YbeY from Similichlamydia is an endoribonuclease, and the binder designed against it was a nanobody. The site combined helical surfaces bearing both charged and hydrophobic side chains with nearby acidic loops.

Target sequence: MLLVTVENSQRDLVLCFRDLPTLVKRVLREVRVSASSVTLYFADIESICQLHAQFFGDPFPTDCISFPLHDHCSPPFRCSLLGEIFICPRTAVDYAQEKGKDPYEEVLLYLVHGLLHLSGFEDQSSKGRDAMLLKQEKIVSILLEQNLTLKPKVRVETLSESFSLLRI

Starting nanobody: QVQLVESGGGLVQAGGSLRLSCGASGTTLRFNEMGWYRQASGKQRELVASISNVGITEYADSVKGRFTISRDNAKNTVYLQMNSLKPEDTAVYYCKAVFERLGDYDEYWGQGTQVTVSS

In silico complex, binder last:
């Protein structure tokens, strides 16, 4: 049984965590990894920059940071503690706004990217980067088809009240 | 389309000062690493200074204490204040912006501005 622990300390994007355990299990199944726990942090930009500086000597903002808590190099494997992922939704919102894309799909991509890193995928070589990109795109497509996202539910209101209440 | 335009170069006496500016269009710079590079005649381009989106800076040893990189996100502009200039600082100075996403890099360069320091 997988335990997904979530800490959310940011207010740049409203997130729904209802489907998050199912979402993570689906990703790990796709890459043939079994774990007992993973911890996900949704951090503001100041916090992710501080972590980046503290642990990597690089104060530049980033989309996500992954800390594996096991020594496996590639799937398939089983472990107790998969690791920790810090995700910056502000980075996703800003990118999506600039490119005319959906910020919820961008945050989803960051989460999948982080889970692949915890699963032993690497993107330092060109071959590894190409393999990781392909896997990310496939998994995101599967998750979107199954409506496994971080998007909040929309409450339907009568049309006489306001159109703005139909958006999230 | 991202465009970077440098300005503020020119001729200056040794010991003098110049302030270079790099303005951007087609993107916001608030999330980019920004850098100043220089290329002297017949030499390879070298890093002079860089600044993160949160204001953390790095400098080449040859310019530490004399040059200061800064950014003004409201004006979408990065600056290089160059003090105590030496003839060895003579070069074309280029602005660079780096956009990084999920291990992929996009980098953009300006056309450069000439700085000439006379003895």
């Amino acid at each position: 049984m997988l335990l997904v622990t979530v800490e959310n300390s940011q207010r740049d994007l409203v997130l729904c965590f209802r489907d998050l355990p199912t979402l993570v299990k689906r990703v790990l199944r796709e890459v043939r990894v079994s774990a007992s726990s993973v911890t996900l942090y949704f951090a503001d930009i100041e916090s992710i920059c501080q972590l980046h500086a503290q642990f990597f000597g690089d104060p530049f903002p980033t989309d996500c940071i992954s800390f594996p808590l096991h020594d496996h190099c590639s799937p398939p494997f089983r472990c107790s503690l998969l690791g920790e992922i810090f995700i910056c939704p502000r980075t996703a919102v800003d990118y999506a706004q600039e490119k005319g894309k959906d910020p919820y799909e961008e945050v989803l991509l960051y989460l999948v990217h982080g889970l692949l890193h915890l699963s032993g995928f690497e993107d330092q070589s060109s071959k590894g980067r190409d393999a990781m990109l392909l896997k990310q795109e496939k998994i995101v497509s599967i998750l979107l088809e199954q409506n496994l996202t971080l998007k909040p539910k929309v409450r339907v209101e009568t049309l006489s009240e306001s159109f703005s209440l139909l958006r999230i | 389309q991202v465009q970077l335009v440098e300005s503020g170069g020119g001729l200056v006496q040794a010991g003098g000062s110049l302030r270079l500016s790099c303005g951007a269009s087609g993107t916001t710079l608030r999330f980019n690493e920004m850098g100043w590079y220089r290329q002297a005649s017949g030499k390879q381009r070298e890093l002079v200074a860089s600044i993160s989106n949160v204001g953390i800076t790095e400098y080449a040893d040859s310019v530490k204490g004399r040059f200061t990189i800064s950014r003004d996100n409201a004006k979408n502009t990065v600056y290089l204040q160059m003090n105590s200039l030496k003839p060895e600082d003579t070069a074309v100075y280029y602005c660079k912006a780096v956009f990084e996403r999920l291990g992929d890099y996009d980098e953009y360069w300006g056309q450069g501005t000439q700085v000439t320091v006379s003895s």

All structures and outcomes were computed, and none was tested by experiment. Positions are numbered sequentially along each chain, not by an antibody scheme.

The starting nanobody, the first working design, could not be placed reliably on the target, so its residues had no assignable contacts. The first variant combined N to I at position 53 in CDR2 with R to W at 101 and D to E at 104 in CDR3. It ranked lower, and its placement remained uncertain.

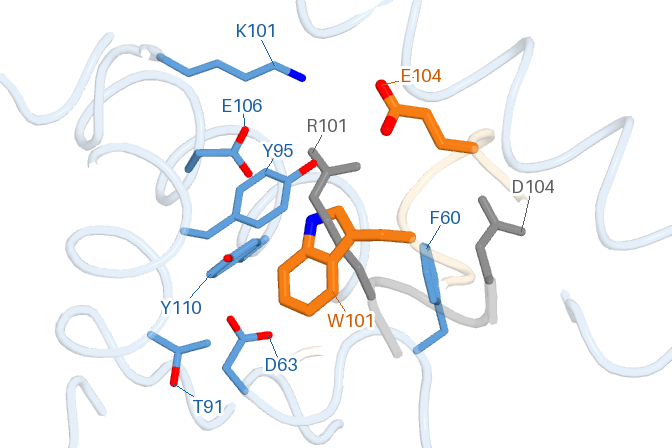
The replacements at binder positions 101 and 104 near target D63, Y95 and E106, with old side chains gray, new ones orange and target residues blue. Only one of the repeated predictions is pictured each time, with dashes for its possible hydrogen bonds; the discussion ignores those that don't recur across predictions.

Replacing I with V at position 56 shortened a CDR2 side chain by one carbon. This was predicted to be deleterious, with no dependable pose to explain why.

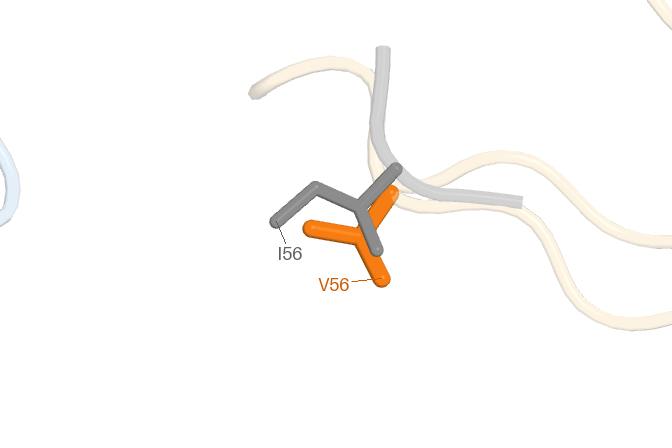
I to V at position 56, with the old binder overlaid on the new pose and no target residue close enough to draw.

In CDR1, F to W at position 31 enlarged an aromatic ring. The variant scored below the working design and found no settled position.

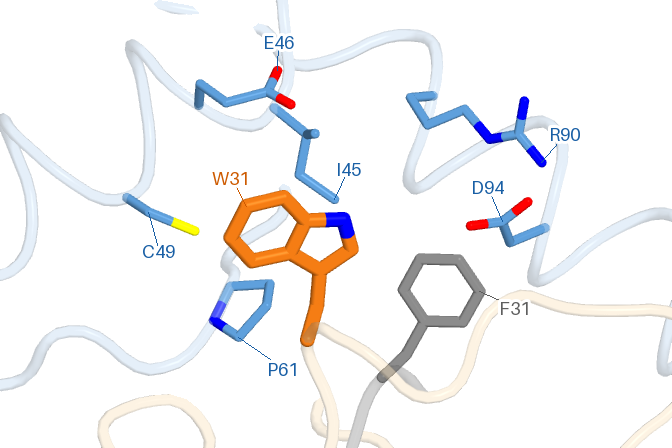
F to W at position 31, with target P61, R90 and D94.

F to K at position 31 put a positive charge in place of that ring. It also ranked lower, and the complex stayed ill-defined.

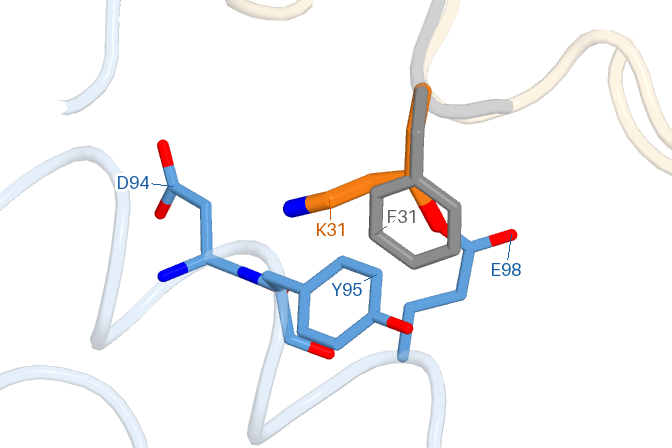
F to K at position 31, with the old binder overlaid on the new pose beside target D94, Y95 and E98.

The next variant joined E to F at position 33, N to Y at 53 and R to Q at 101. It was expected to be a weaker binder, and no contacts could be trusted.

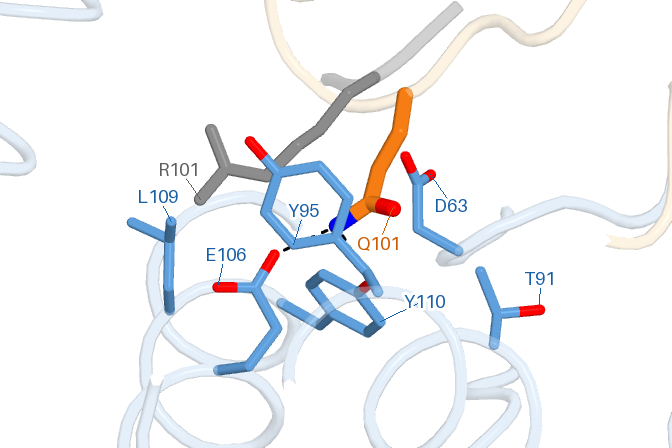
R to Q at position 101, with target D63, Y95 and E106.

R to L at position 101, made alone, exchanged a charge for a hydrocarbon side chain. The replacement was predicted to be deleterious and left the pose unresolved.

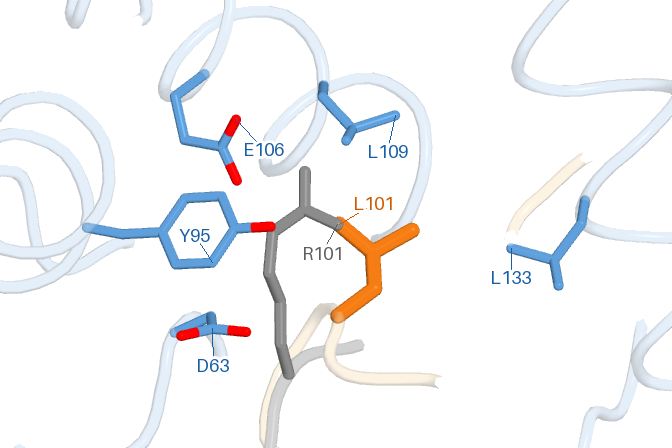
R to L at position 101, with target Y95, E106 and L109.

R to V at position 101 introduced a smaller hydrophobic group. This too scored below the working design, without a reliable model to supply a reason.

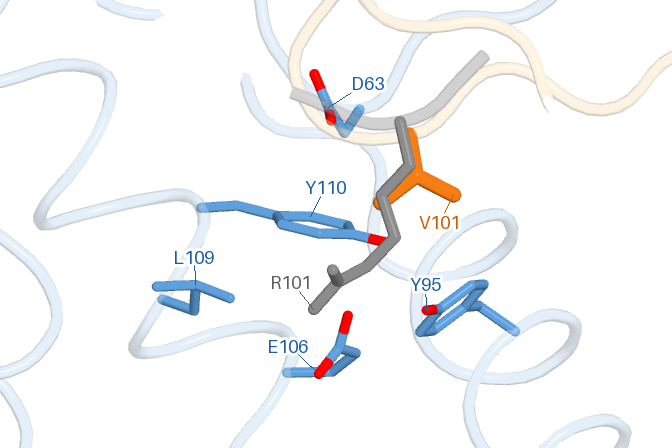
R to V at position 101, with target Y95, E106 and Y110.

N to K at position 32 added a positive charge to CDR1. The variant ranked far higher and became the working design. The nanobody now adopted a defined pose, with K32 forming a salt bridge to target D58. That charge pair plausibly anchored it to the acidic loop.

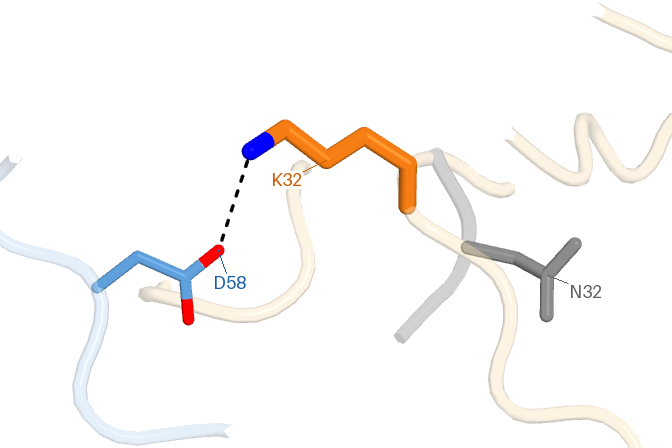
N to K at position 32, with the old binder overlaid on the new pose beside target D58.

Three CDR1 replacements followed: G to W at position 26, T to L at 28 and L to I at 29. All three old residues met target E98, G26 glancingly, T28 through a backbone hydrogen bond and L29 by packing. The set was predicted to be beneficial and was carried forward. W26 lay against target E98 and K99, L28 kept the hydrogen bond while covering D94, Q97 and E98, and I29 reached Y95 as well as E98. Binder T27 gained a backbone hydrogen bond to target E98 and binder D104 a salt bridge to target R129, although binder R30 left target P61. Broader coverage of the helix probably helped, but no single replacement could be credited.

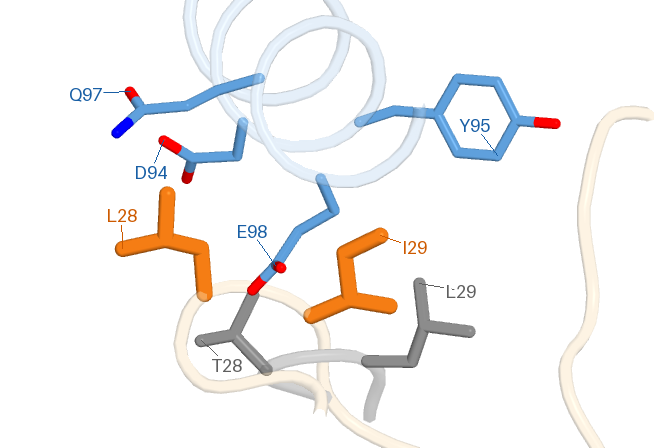
T to L at position 28 and L to I at 29, with target D94, Y95, Q97 and E98.

Another variant combined L to F at position 28, L to V at 102 and D to G at 104. L28 had rested on the helix around target E98, L102 against target D63, L109, Y110 and H113, and D104 against target R129. It scored far below the working design. The pose shifted, and although V102 retained its neighbors, F28 kept only target D94 and G104 could form no salt bridge. Binder T27 and I29 also lost their helix contacts, suggesting that both CDR1 and CDR3 had loosened.

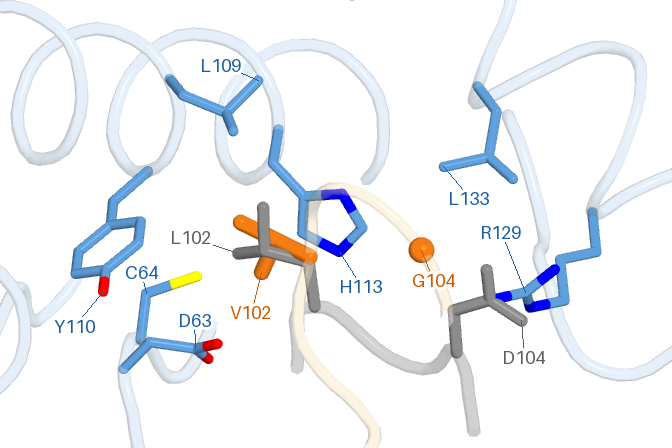
L to V at position 102 and D to G at 104, with target L109, Y110, H113 and R129.

N to V at position 53, R to F at 101 and Y to F at 108 were made together. N53 had hydrogen-bonded to target D58 and touched F60, R101 had leaned on target Y95 while pairing with E106, and Y108 had no consistent partner. A much weaker binder was predicted, and the defined pose disappeared. Losing two polar links at once was a possible cause.

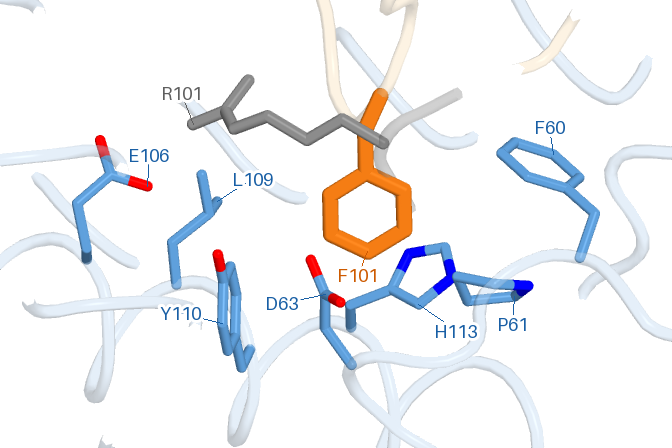
R to F at position 101, with target D63, E106 and Y110.

The next combination was W to Y at position 26, I to N at 29 and R to I at 101. The old residues had contacted target E98 and K99, Y95 and E98, and Y95 and E106, respectively. It ranked far lower. In a shifted pose, Y26 kept only target E98, N29 merely grazed P61, and I101 met D63, Y95 and Y110 but could not pair with E106. The new hydrophobic contacts apparently did not make up for the lost salt bridge and CDR1 hydrogen bonds.

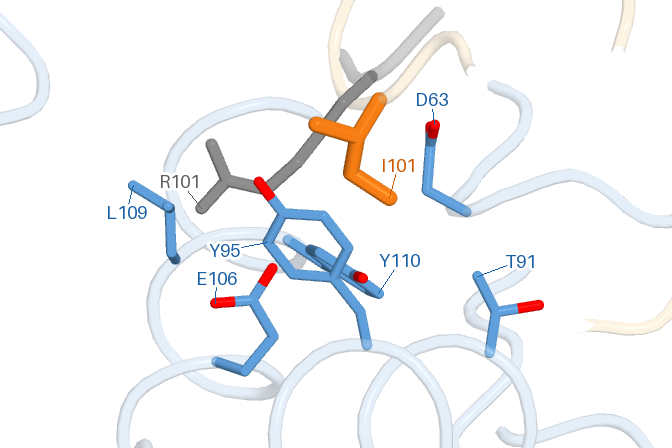
R to I at position 101, with target D63, Y95, E106 and Y110.

N to Q at position 53 and V to W at 54 accompanied Y to D at 108. N53 had touched target D58 and F60, V54 had lain along D58, P59 and F60, and Y108 had been free of lasting contacts. The combination was predicted to be strongly deleterious. The pose moved, and neither Q53 nor W54 held the target, perhaps because they were too bulky. D108 paired with target K99 but also approached the like charge of E98.

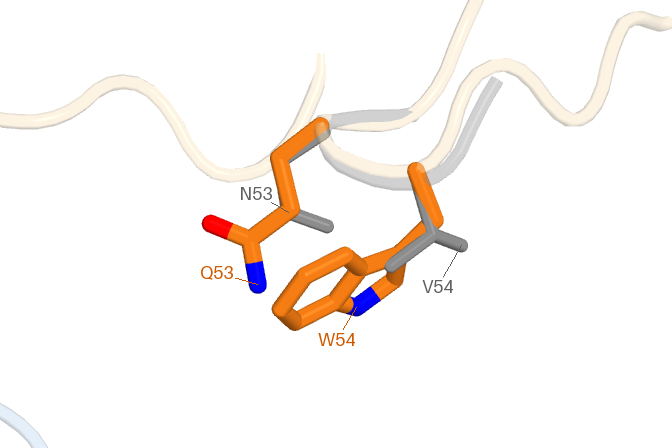
N to Q at position 53 and V to W at 54, with the old binder overlaid on the new pose and no target residue close enough to draw.

L to I at position 102 altered only the branching of the side chain lying against target D63, L109, Y110 and H113. The variant scored below the working design. I102 kept all four neighbors and added a backbone hydrogen bond to H113, so the contacts did not explain the result.

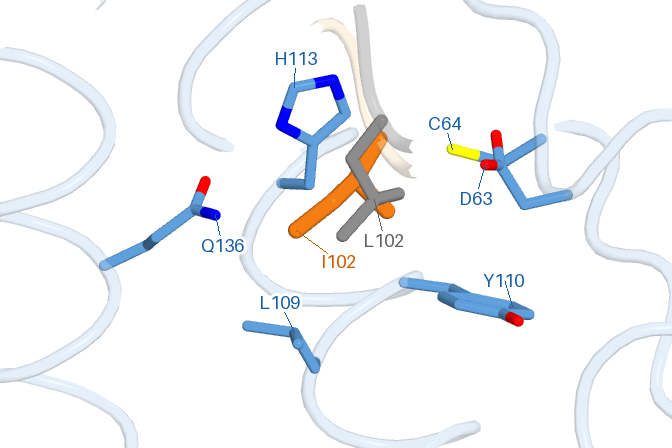
L to I at position 102, with target D63, L109, Y110 and H113.

N to G at position 53 removed the side chain from a residue that hydrogen-bonded to target D58 and touched F60. This variant was expected to be a stronger binder and became the working design. G53 only brushed F60 and binder V54 left D58, but binder K32 settled against F60 and binder I29 gained a backbone hydrogen bond to target E98. The room or flexibility of glycine may have let CDR1 seat more closely.

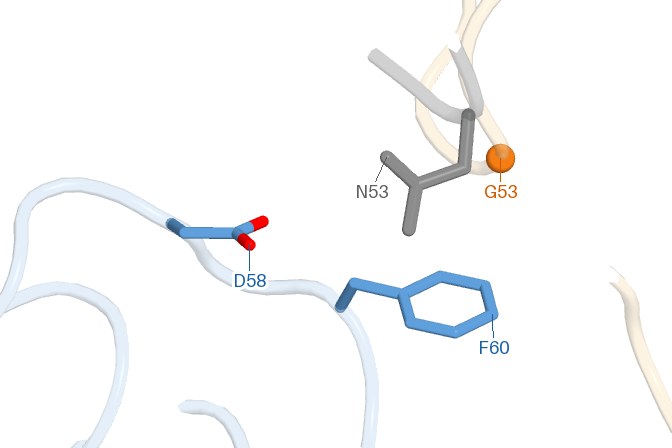
N to G at position 53, with target D58 and F60.

T to K at position 27, G to T at 53 and G to Y at 103 came next. T27 had made a backbone hydrogen bond to target E98, while the glycines had skimmed target F60 and D123, respectively. The variant ranked far lower. K27 preserved the bond, T53 pressed against F60 as binder V54 lost it, and Y103 reached target H113, H117 and D123. Crowding at either former glycine could have been responsible.

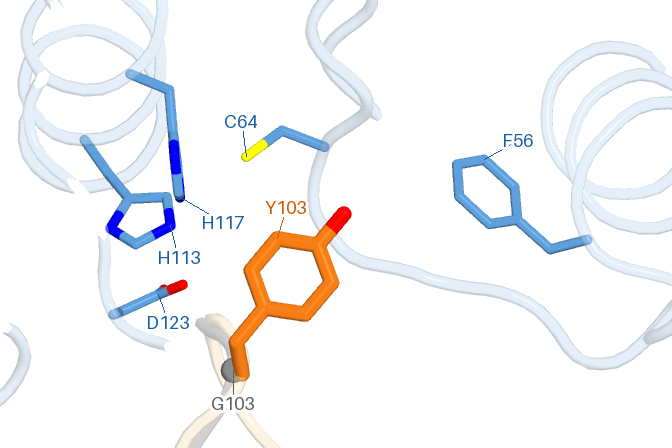
G to Y at position 103, with target H113, H117 and D123.

G to A at position 53 added one methyl group where the glycine had lightly met target F60. It was predicted to be deleterious. A53 contacted F60, but binder V54 lost that ring and binder L28 its packing with target E98. Even a small side chain seemed to unsettle the surrounding fit.

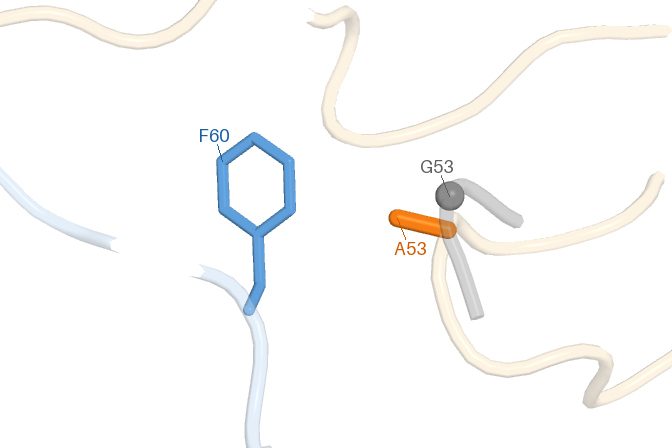
G to A at position 53, with target F60.

The best design overall carried W26, L28, I29, K32 and G53. It ranked far above the start and had a confidently predicted interface.

Final nanobody: QVQLVESGGGLVQAGGSLRLSCGASWTLIRFKEMGWYRQASGKQRELVASISGVGITEYADSVKGRFTISRDNAKNTVYLQMNSLKPEDTAVYYCKAVFERLGDYDEYWGQGTQVTVSS

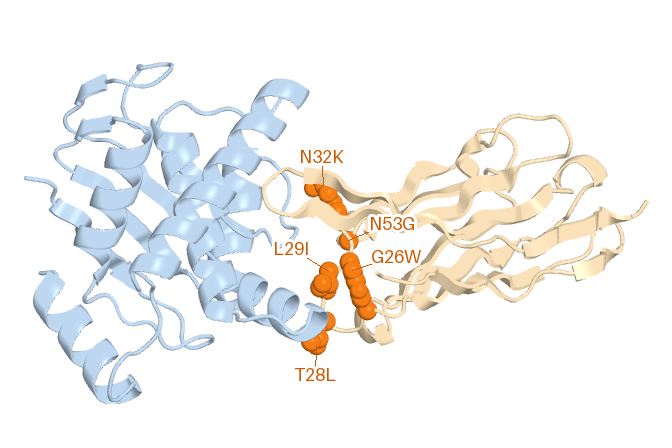
The final complex, with the target pale blue, the binder pale orange and side chains that differ from the start as orange spheres.

The predictions favored a positive residue at binder position 32 to pair with target D58, and glycine at 53 beside a compact V54 on target P59 and F60. They favored hydrophobic side chains at 26, 28 and 29, tested as a group, along the helix from target Y95 to K99, with the CDR1 backbone hydrogen-bonded to E98. In CDR3, the preferred arrangement placed F99 on target Y95, R101 opposite E106, L102 against L109, Y110 and H113, and D104 opposite R129. They disfavored restoring a side chain at 53, branching near the backbone at 102, and combinations that broke the CDR3 salt bridges or enlarged positions 54 or 103.